# Refining a nanobody against a bacterial DUF3237 protein

The target is a bacterial DUF3237 domain-containing protein: MKDHKFQMIRIGVPQAGATVRFTGETEKSYSRIRGIFVALPDPKIEYGATLSFKVGGQDVFDDDHDVRLITCGQGVAPNDKFFRFEEKLEASGNAFEGRYSDPSIEGVSYPYEAKVFLWLVNEEE

The starting nanobody is: DVQLVESGGGLVQPGGSLRLSCAASGFTLSFYWTGWFRQAPGKEREFIGAISDGGSNTWYAYSEKGRFTISRDNSKNTLYLQMNSLRPEDTAVYYCAAFSFGNPYRPGETYWGQGTLVTVSS

A model of the two together, with the target as the first chain:
């Protein structure tokens, strides 16, 4: 039994400039979303990509959030890569939905897959 | 001999419904992220939506307002697009596609069908 899990959300980006809507549910066996991290196949994409994300009907970010604020470069230690939420965001199988916007950067190969990782924990770990 | 062949296009009245099919041969659709695009006359090809290589997730263009539903029948190696509440602006050639995702070390690839025409006219 793990004290935590990194739940992966796969987002397919078919072409330059695409805006893609995605949905899913958080893992039922974990109570809280502790953090979020966006992994991109080409670091150039982070300069202009945006993400909106909603869990249980509540916006996690106001509107489209710059991915640069929730991703990191190679100089960050693995365990420090996640953007950590101060507020308690409930997991426990809550539905999520969101939107990913590609910035149409030259030299990026399409289609590609963006990955959003949710760091799930149980309360009072 | 990888082929994607769309069918089910035609003339339909506004408010009507239509179901498009895409049969694959020479490869297994469930191993690929697959989806639908369309191209109206004089416009760029537009993403509609897609289904994951395992079939557990679907994604739609943000502009899509829930009138279209993508599904896949792996036993028939066939992808579907259900279109409801059709409008004249949905008139386009509809293309089936399969994707191999790229990264900095190898390019992504898109495999296209030939397209099927949908005309929405009163």
């Amino acid at each position: 039994m793990k004290d935590h899990k990194f739940q992966m959300i796969r987002i397919g980006v078919p072409q330059a400039g695409a805006t893609v809507r995605f949905t899913g549910e958080t893992e039922k066996s974990y109570s809280r979303i502790r953090g979020i991290f966006v992994a991109l196949p080409d670091p150039k994409i982070e300069y202009g990509a945006t993400l909106s994300f909603k869990v249980g009907g509540q916006d996690v970010f106001d509107d489209d959030h710059d991915v640069r604020l929730i991703t990191c470069g190679q100089g960050v230690a693995p365990n420090d890569k996640f953007f950590r939420f101060e507020e308690k965001l409930e997991a426990s199988g809550n539905a999520f939905e969101g939107r990913y916007s590609d910035p149409s950067i030259e030299g990026v190969s399409y289609p590609y897959e963006a990955k959003v990782f949710l760091w799930l924990v149980n309360e009072e770990e | 001999d990888v082929q994607l062949v769309e069918s089910g296009g035609g003339l339909v009245q506004p408010g009507g419904s239509l179901r498009l099919s895409c049969a694959a041969s020479g490869f297994t659709l469930s191993f690929y992220w697959t989806g639908w695009f369309r191209q109206a006359p004089g416009k760029e090809r537009e993403f509609i939506g897609a289904i994951s290589d395992g079939g557990s997730n679907t994604w739609y263009a943000y502009s899509e307002k829930g009138r279209f539903t993508i599904s896949r029948d792996n036993s028939k190696n066939t992808l579907y697009l259900q279109m409801n509440s059709l409008r004249p602006e949905d008139t386009a050639v509809y293309y089936c596609a399969a994707f191999s995702f790229g990264n900095p070390y190898r390019p992504g690839e898109t495999y296209w069908g030939q397209g099927t025409l949908v005309t929405v006219s009163s």

The site spans the target's strands around Arg10 and Val20, the Pro14 loop between them, and neighboring stretches at Pro41 and Ser109 to Glu113. The nanobody's framework lies along target Thr19 to Arg21, its CDR2 loop meets target Arg10, and its CDR3 loop covers target Pro111.

Residues belong to the nanobody unless marked as the target's, and numbering is sequential along each chain, not an antibody scheme. Each variant is compared with the parent sequence, the best design so far. Every structure and outcome reflects a model's prediction of the interface, not a laboratory measurement.

## 1. Phe99Ile

Phe99, in CDR3, rests against target Pro14 and Pro111. Isoleucine is predicted to be neutral, so the parent sequence stands. The smaller hydrophobic side chain gives up target Pro14 but keeps Pro111, which may be enough.

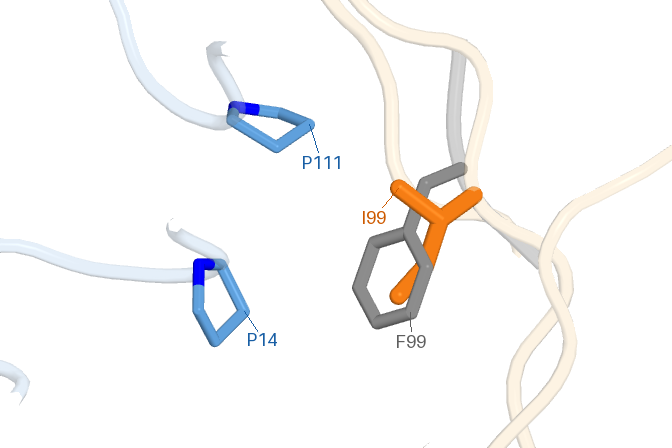
Phe99Ile beside target Pro14 and Pro111, with the old side chain gray, the new one orange and target residues blue. Dashes in these pictures mark polar contacts in a single prediction; the description keeps to bonds found in a majority of the models.

## 2. Phe31Ser + Glu109Arg

Phe31, in CDR1, has no steady target contact, and Glu109, in CDR3, only grazes target Tyr110 and Pro111. The predicted effect is positive, and both substitutions enter the parent sequence. Neither new residue adds an interaction, so the contacts do not explain the gain.

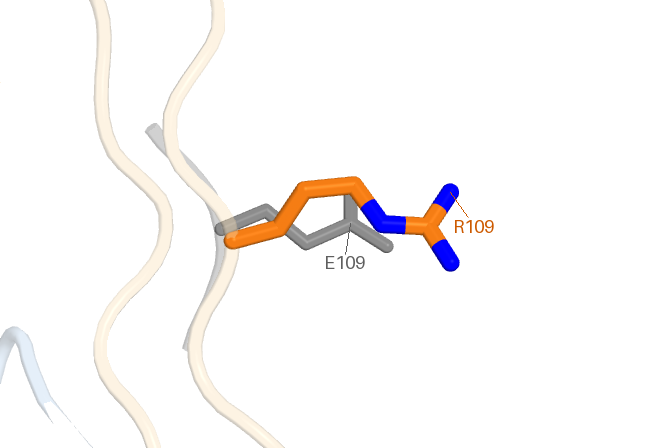
Glu109Arg, with no target residue close enough to draw.

## 3. Pro107Gln + Gly108Phe

In CDR3, Pro107 brushes target Ser109, while Gly108 makes a backbone hydrogen bond to it. The pair is predicted to be deleterious and is dropped. Phe108 trades that bond for contact with target Pro111, and Gly102 loses its backbone bond to the same proline. The ring may displace the loop.

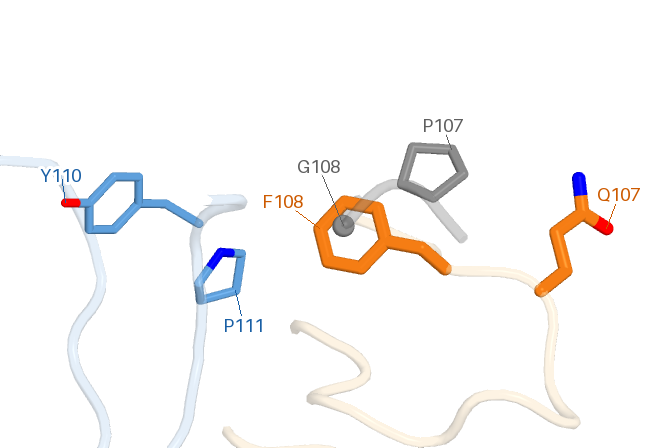
Pro107Gln + Gly108Phe near target Tyr110 and Pro111, with the old binder laid onto the new pose.

## 4. Gly108Phe

Here Gly108, with its backbone bond to target Ser109, changes alone. The predicted effect is strongly negative, and the model finds no reliable binding pose. Phenylalanine is thus sufficient to do harm, making it the likely cause of the previous result too.

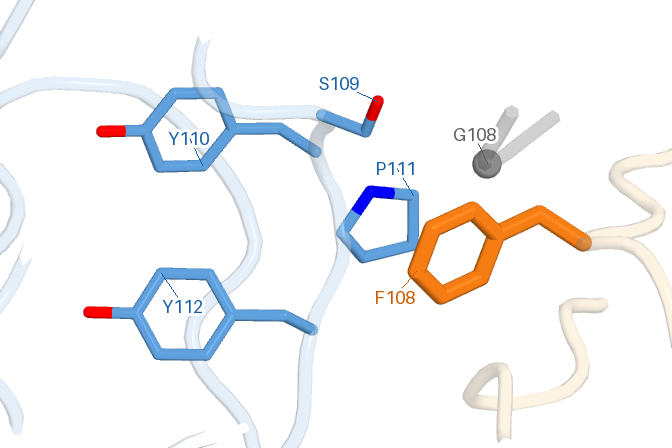
Gly108Phe beside target Ser109, Tyr110, Pro111 and Tyr112.

## 5. Ser31Thr + Asn57Gln

Ser31 makes no lasting contact, and Asn57, in CDR2, just reaches target Arg10. This variant is predicted to be neutral and is not kept. The longer Gln57 hydrogen-bonds to that arginine's backbone, a reminder that an added bond need not improve a design.

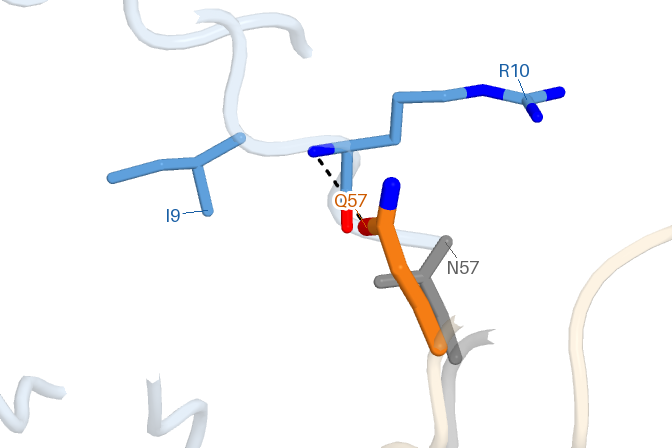
Asn57Gln beside target Ile9 and Arg10.

## 6. Thr34Ser + Pro104Glu

Thr34, in CDR1, has no regular partner on the target, whereas Pro104, in CDR3, lies against target Pro41 and Asp42. The predicted effect is neutral, leaving the parent sequence unchanged. Glu104 gains a backbone bond with target Pro41 and touches Pro43, but repulsion from target Asp42 may cancel the benefit.

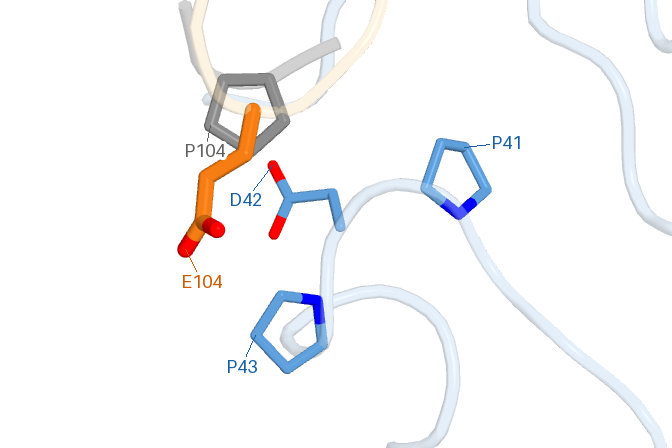
Pro104Glu beside target Pro41, Asp42 and Pro43.

## 7. Asp53Tyr + Asn103Ser

Asp53, in CDR2, forms a salt bridge with target Arg10, and Asn103, in CDR3, skims target Pro41 and Ser109. The combination is predicted to be strongly deleterious, with no dependable pose. Replacing the arginine's charged partner with a bulky neutral ring is a plausible cause, though Asn103Ser may contribute.

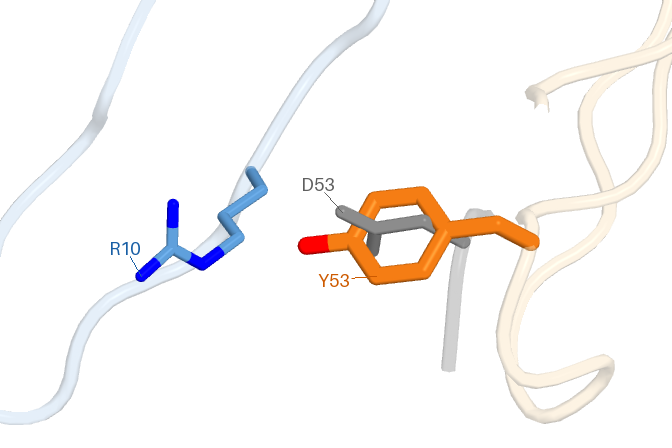
Asp53Tyr beside target Arg10.

## 8. Ser52Trp + Phe101Asn

Ser52, in CDR2, lightly touches target Arg10, while Phe101, in CDR3, nestles among target Gly12, Pro111, Tyr112 and Glu113. The predicted effect is strongly negative, and the nanobody's placement becomes uncertain. Small, polar asparagine probably cannot replace the ring's broad contact, and tryptophan may also crowd CDR2.

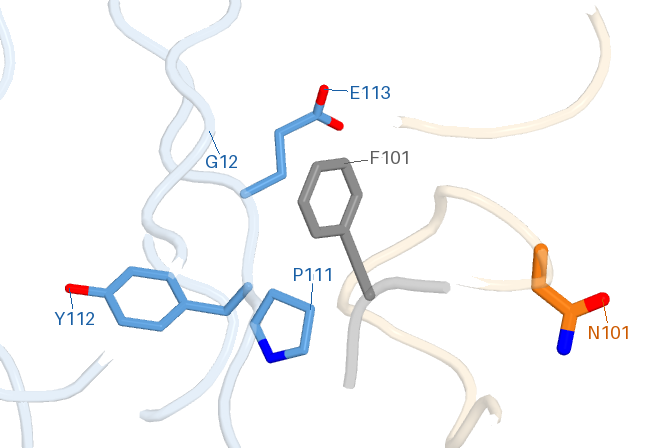
Phe101Asn near target Gly12, Pro111, Tyr112 and Glu113, with the variant laid onto the earlier design's pose.

## 9. Trp33Tyr + Gly108Pro

Trp33, in CDR1, contacts target Gly12, and Gly108 bonds to target Ser109. These substitutions are predicted to be deleterious, and no trustworthy pose emerges. Proline restricts the backbone and lacks an amide hydrogen, which could disturb CDR3, but its effect cannot be separated from the tyrosine's.

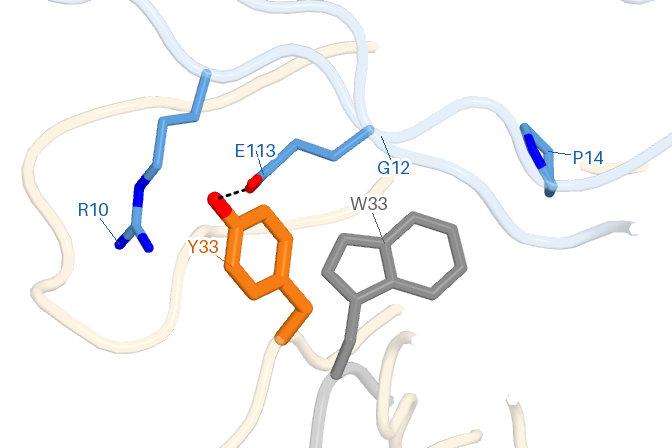
Trp33Tyr near target Arg10, Gly12, Pro14 and Glu113.

## 10. Gly108Arg

Gly108 still holds its backbone bond to target Ser109 in the parent sequence. Arginine is predicted to be neutral and is not adopted. It bonds to the backbone of target Pro111, while Gly102 loses its own bond there. Size alone therefore cannot explain the phenylalanine result: a flexible, polar side chain may repay what it disrupts.

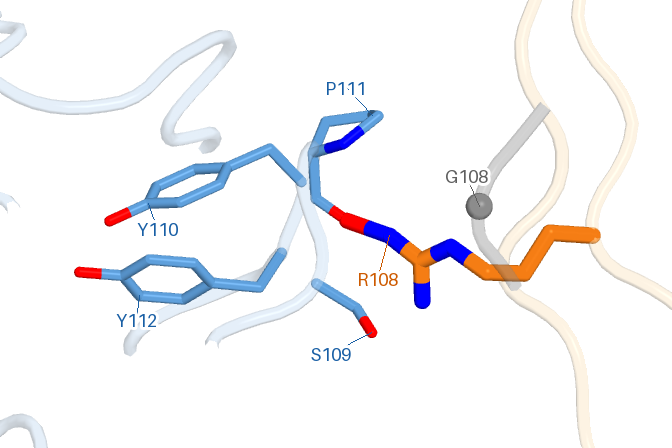
Gly108Arg near target Ser109 to Tyr112, with the old binder laid onto the new pose.

## 11. Phe99Asn + Arg106Ala

Phe99 leans on target Pro111, and Arg106, also in CDR3, has only a glancing contact with target Ser109. The predicted effect is strongly negative, with no convincing pose. Since isoleucine is tolerated at position 99, lost hydrophobicity is a reasonable suspect, although removing Arg106 could also matter.

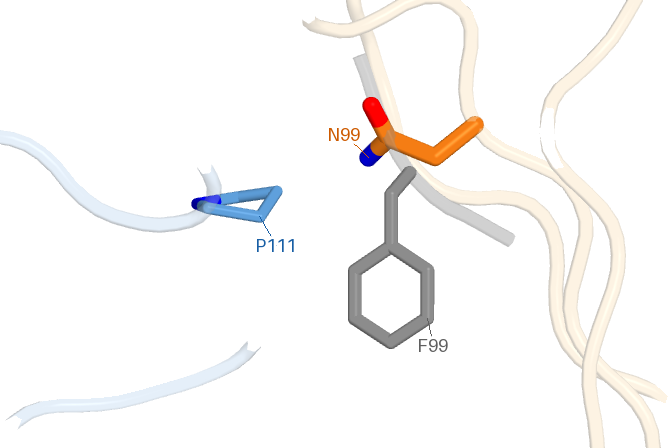
Phe99Asn beside target Pro111.

## 12. Asp53Glu + Pro107Gln

Asp53 pairs with target Arg10, and Pro107 sits at the edge of target Ser109. This variant is predicted to be beneficial and becomes the parent sequence. Glu53 preserves the salt bridge, Gln107 stays peripheral, and Trp59 in CDR2 shifts from target Arg10 and Ile11 to Gly12. A longer acid or a more flexible CDR3 might let the nanobody settle better.

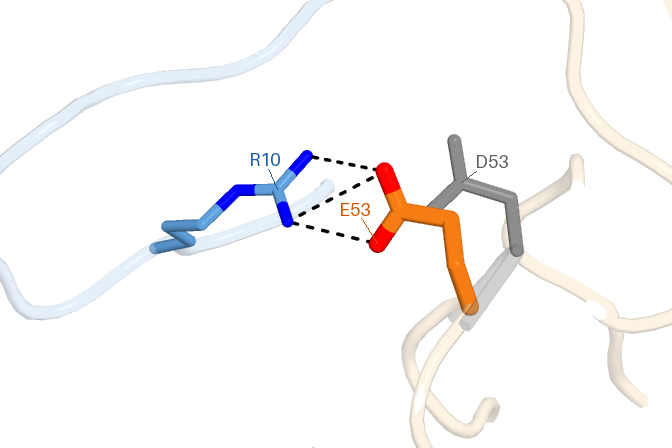
Asp53Glu beside target Arg10.

## 13. Phe99Tyr + Gly108Phe

Phe99 now touches target Pro14 and Pro111, and Gly108 retains its bond to target Ser109. The pair is predicted to be strongly deleterious, and the model cannot place it reliably. Gly108Phe alone has a similar effect in variant 4, so this says little about tyrosine.

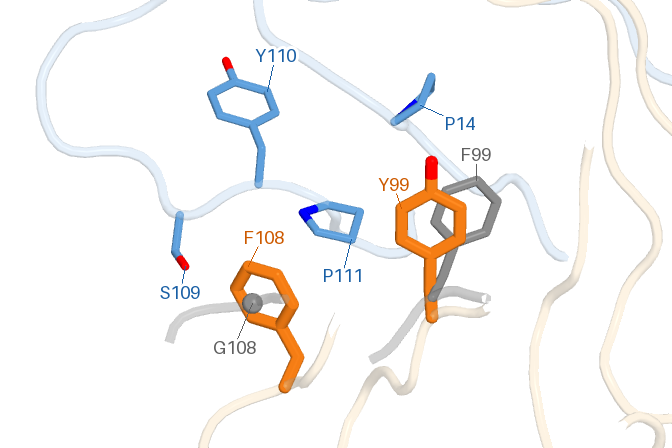
Phe99Tyr + Gly108Phe near target Pro14 and Ser109 to Pro111, with the variant laid onto the earlier design's pose.

## 14. Thr110Arg

Thr110, in CDR3, makes marginal contact with target Pro111. The predicted effect is neutral, so threonine stays. Arg110 lies along target Pro111 and hydrogen-bonds to the backbone of target Pro14, but Phe99 loses contact with the latter, perhaps an even trade.

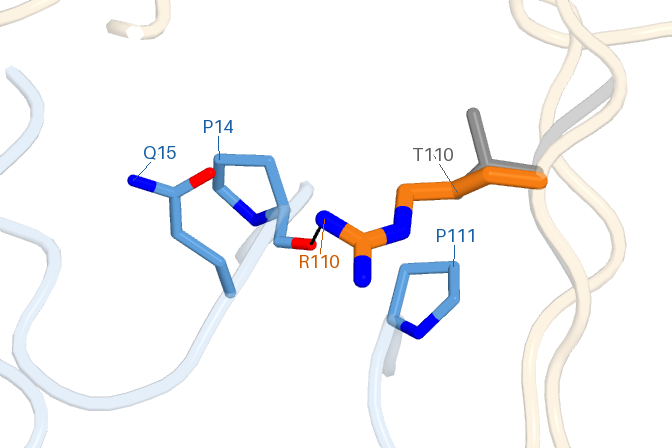
Thr110Arg near target Pro14, Gln15 and Pro111.

## 15. Trp33Ala

In the current parent sequence, Trp33 presses against target Arg10. Alanine is predicted to be beneficial and is carried forward. Ala33 has no steady contact itself, but Asn57 and Trp59 close in on target Arg10, and Trp59 regains target Ile11. Removing the large ring may give CDR2 room, outweighing lost CDR3 contacts with target Pro14 and Pro41.

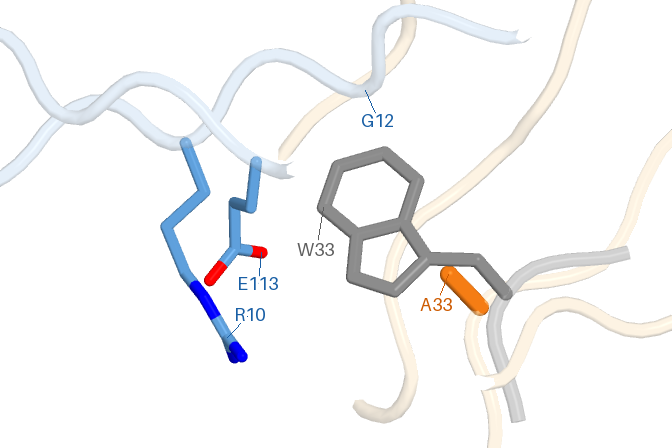
Trp33Ala near target Arg10, Gly12 and Glu113.

## 16. Asn57Gln + Arg109Val

Asn57 now lies against target Arg10 and bonds to its backbone, while Arg109 grazes target Tyr110 and Pro111. The predicted effect is strongly negative, leaving no credible pose. Glutamine, tolerated in variant 5, may be too long for the closer CDR2 fit, or branched, uncharged valine may unsettle CDR3.

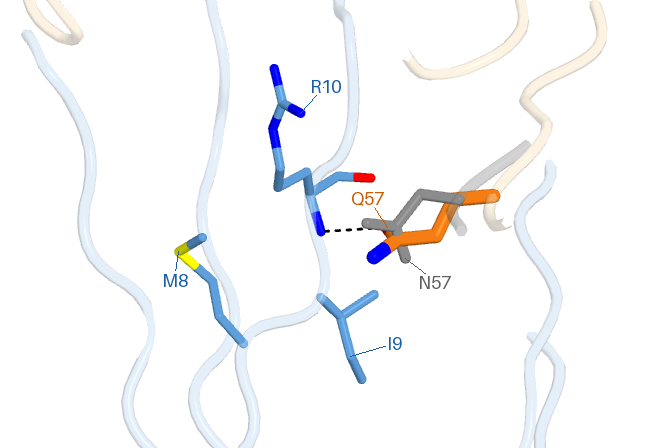
Asn57Gln beside target Met8, Ile9 and Arg10.

## 17. Phe99Trp + Gln107Thr

Phe99 sits against target Pro111, and Gln107 just reaches target Ser109. Together the substitutions are predicted to be strongly deleterious, and the pose is unresolved. Tryptophan may be too large for position 99, though threonine could also alter the loop.

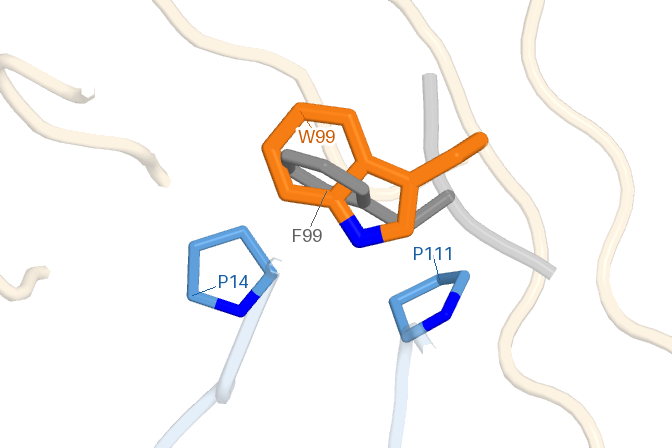
Phe99Trp beside target Pro14 and Pro111.

## What this target wants from a binder

The best design is variant 15, carrying Phe31Ser + Trp33Ala + Asp53Glu + Pro107Gln + Glu109Arg: DVQLVESGGGLVQPGGSLRLSCAASGFTLSSYATGWFRQAPGKEREFIGAISEGGSNTWYAYSEKGRFTISRDNSKNTLYLQMNSLRPEDTAVYYCAAFSFGNPYRQGRTYWGQGTLVTVSS

It is predicted to be far better than the start, although confidence in its modelled interface is only moderate.

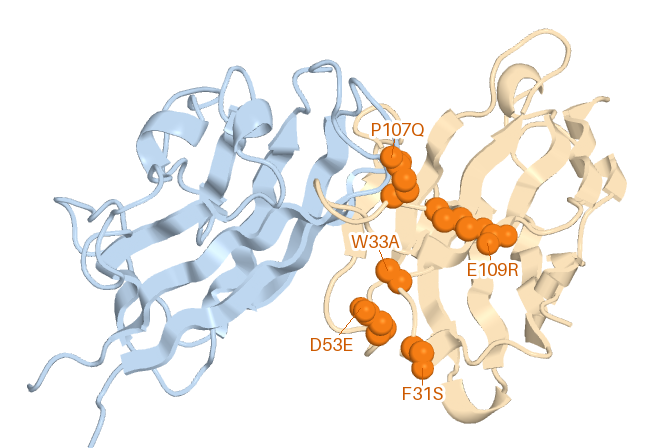
The final complex, with the target pale blue, the binder pale orange and side chains that differ from the start as orange spheres.

In the model, the framework anchors the complex. Phe37 and Phe47 cover target Pro14, while Tyr60 and Tyr62 pair backbone to backbone with target Arg21 and Thr19. Nearby, CDR2's Trp59 spans both target strands. No variant changes these aromatic residues, so their importance is inferred from contacts alone.

Around target Arg10, the predictions favor an acidic residue at position 53, asparagine at 57 and a small side chain at 33. Around target Pro111, they favor a medium-sized hydrophobic residue at 99, phenylalanine at 101, and glycine at 108, which preserves CDR3's backbone bonds. Ser31, Gln107 and Arg109 arrive in favorable pairs, but their individual worth is unknown.

The clearest thing to avoid is phenylalanine at 108. With less certainty, because the evidence comes from paired substitutions, the predictions also disfavor proline there, asparagine or tryptophan at 99, and losing either the ring at 101 or the salt bridge to target Arg10.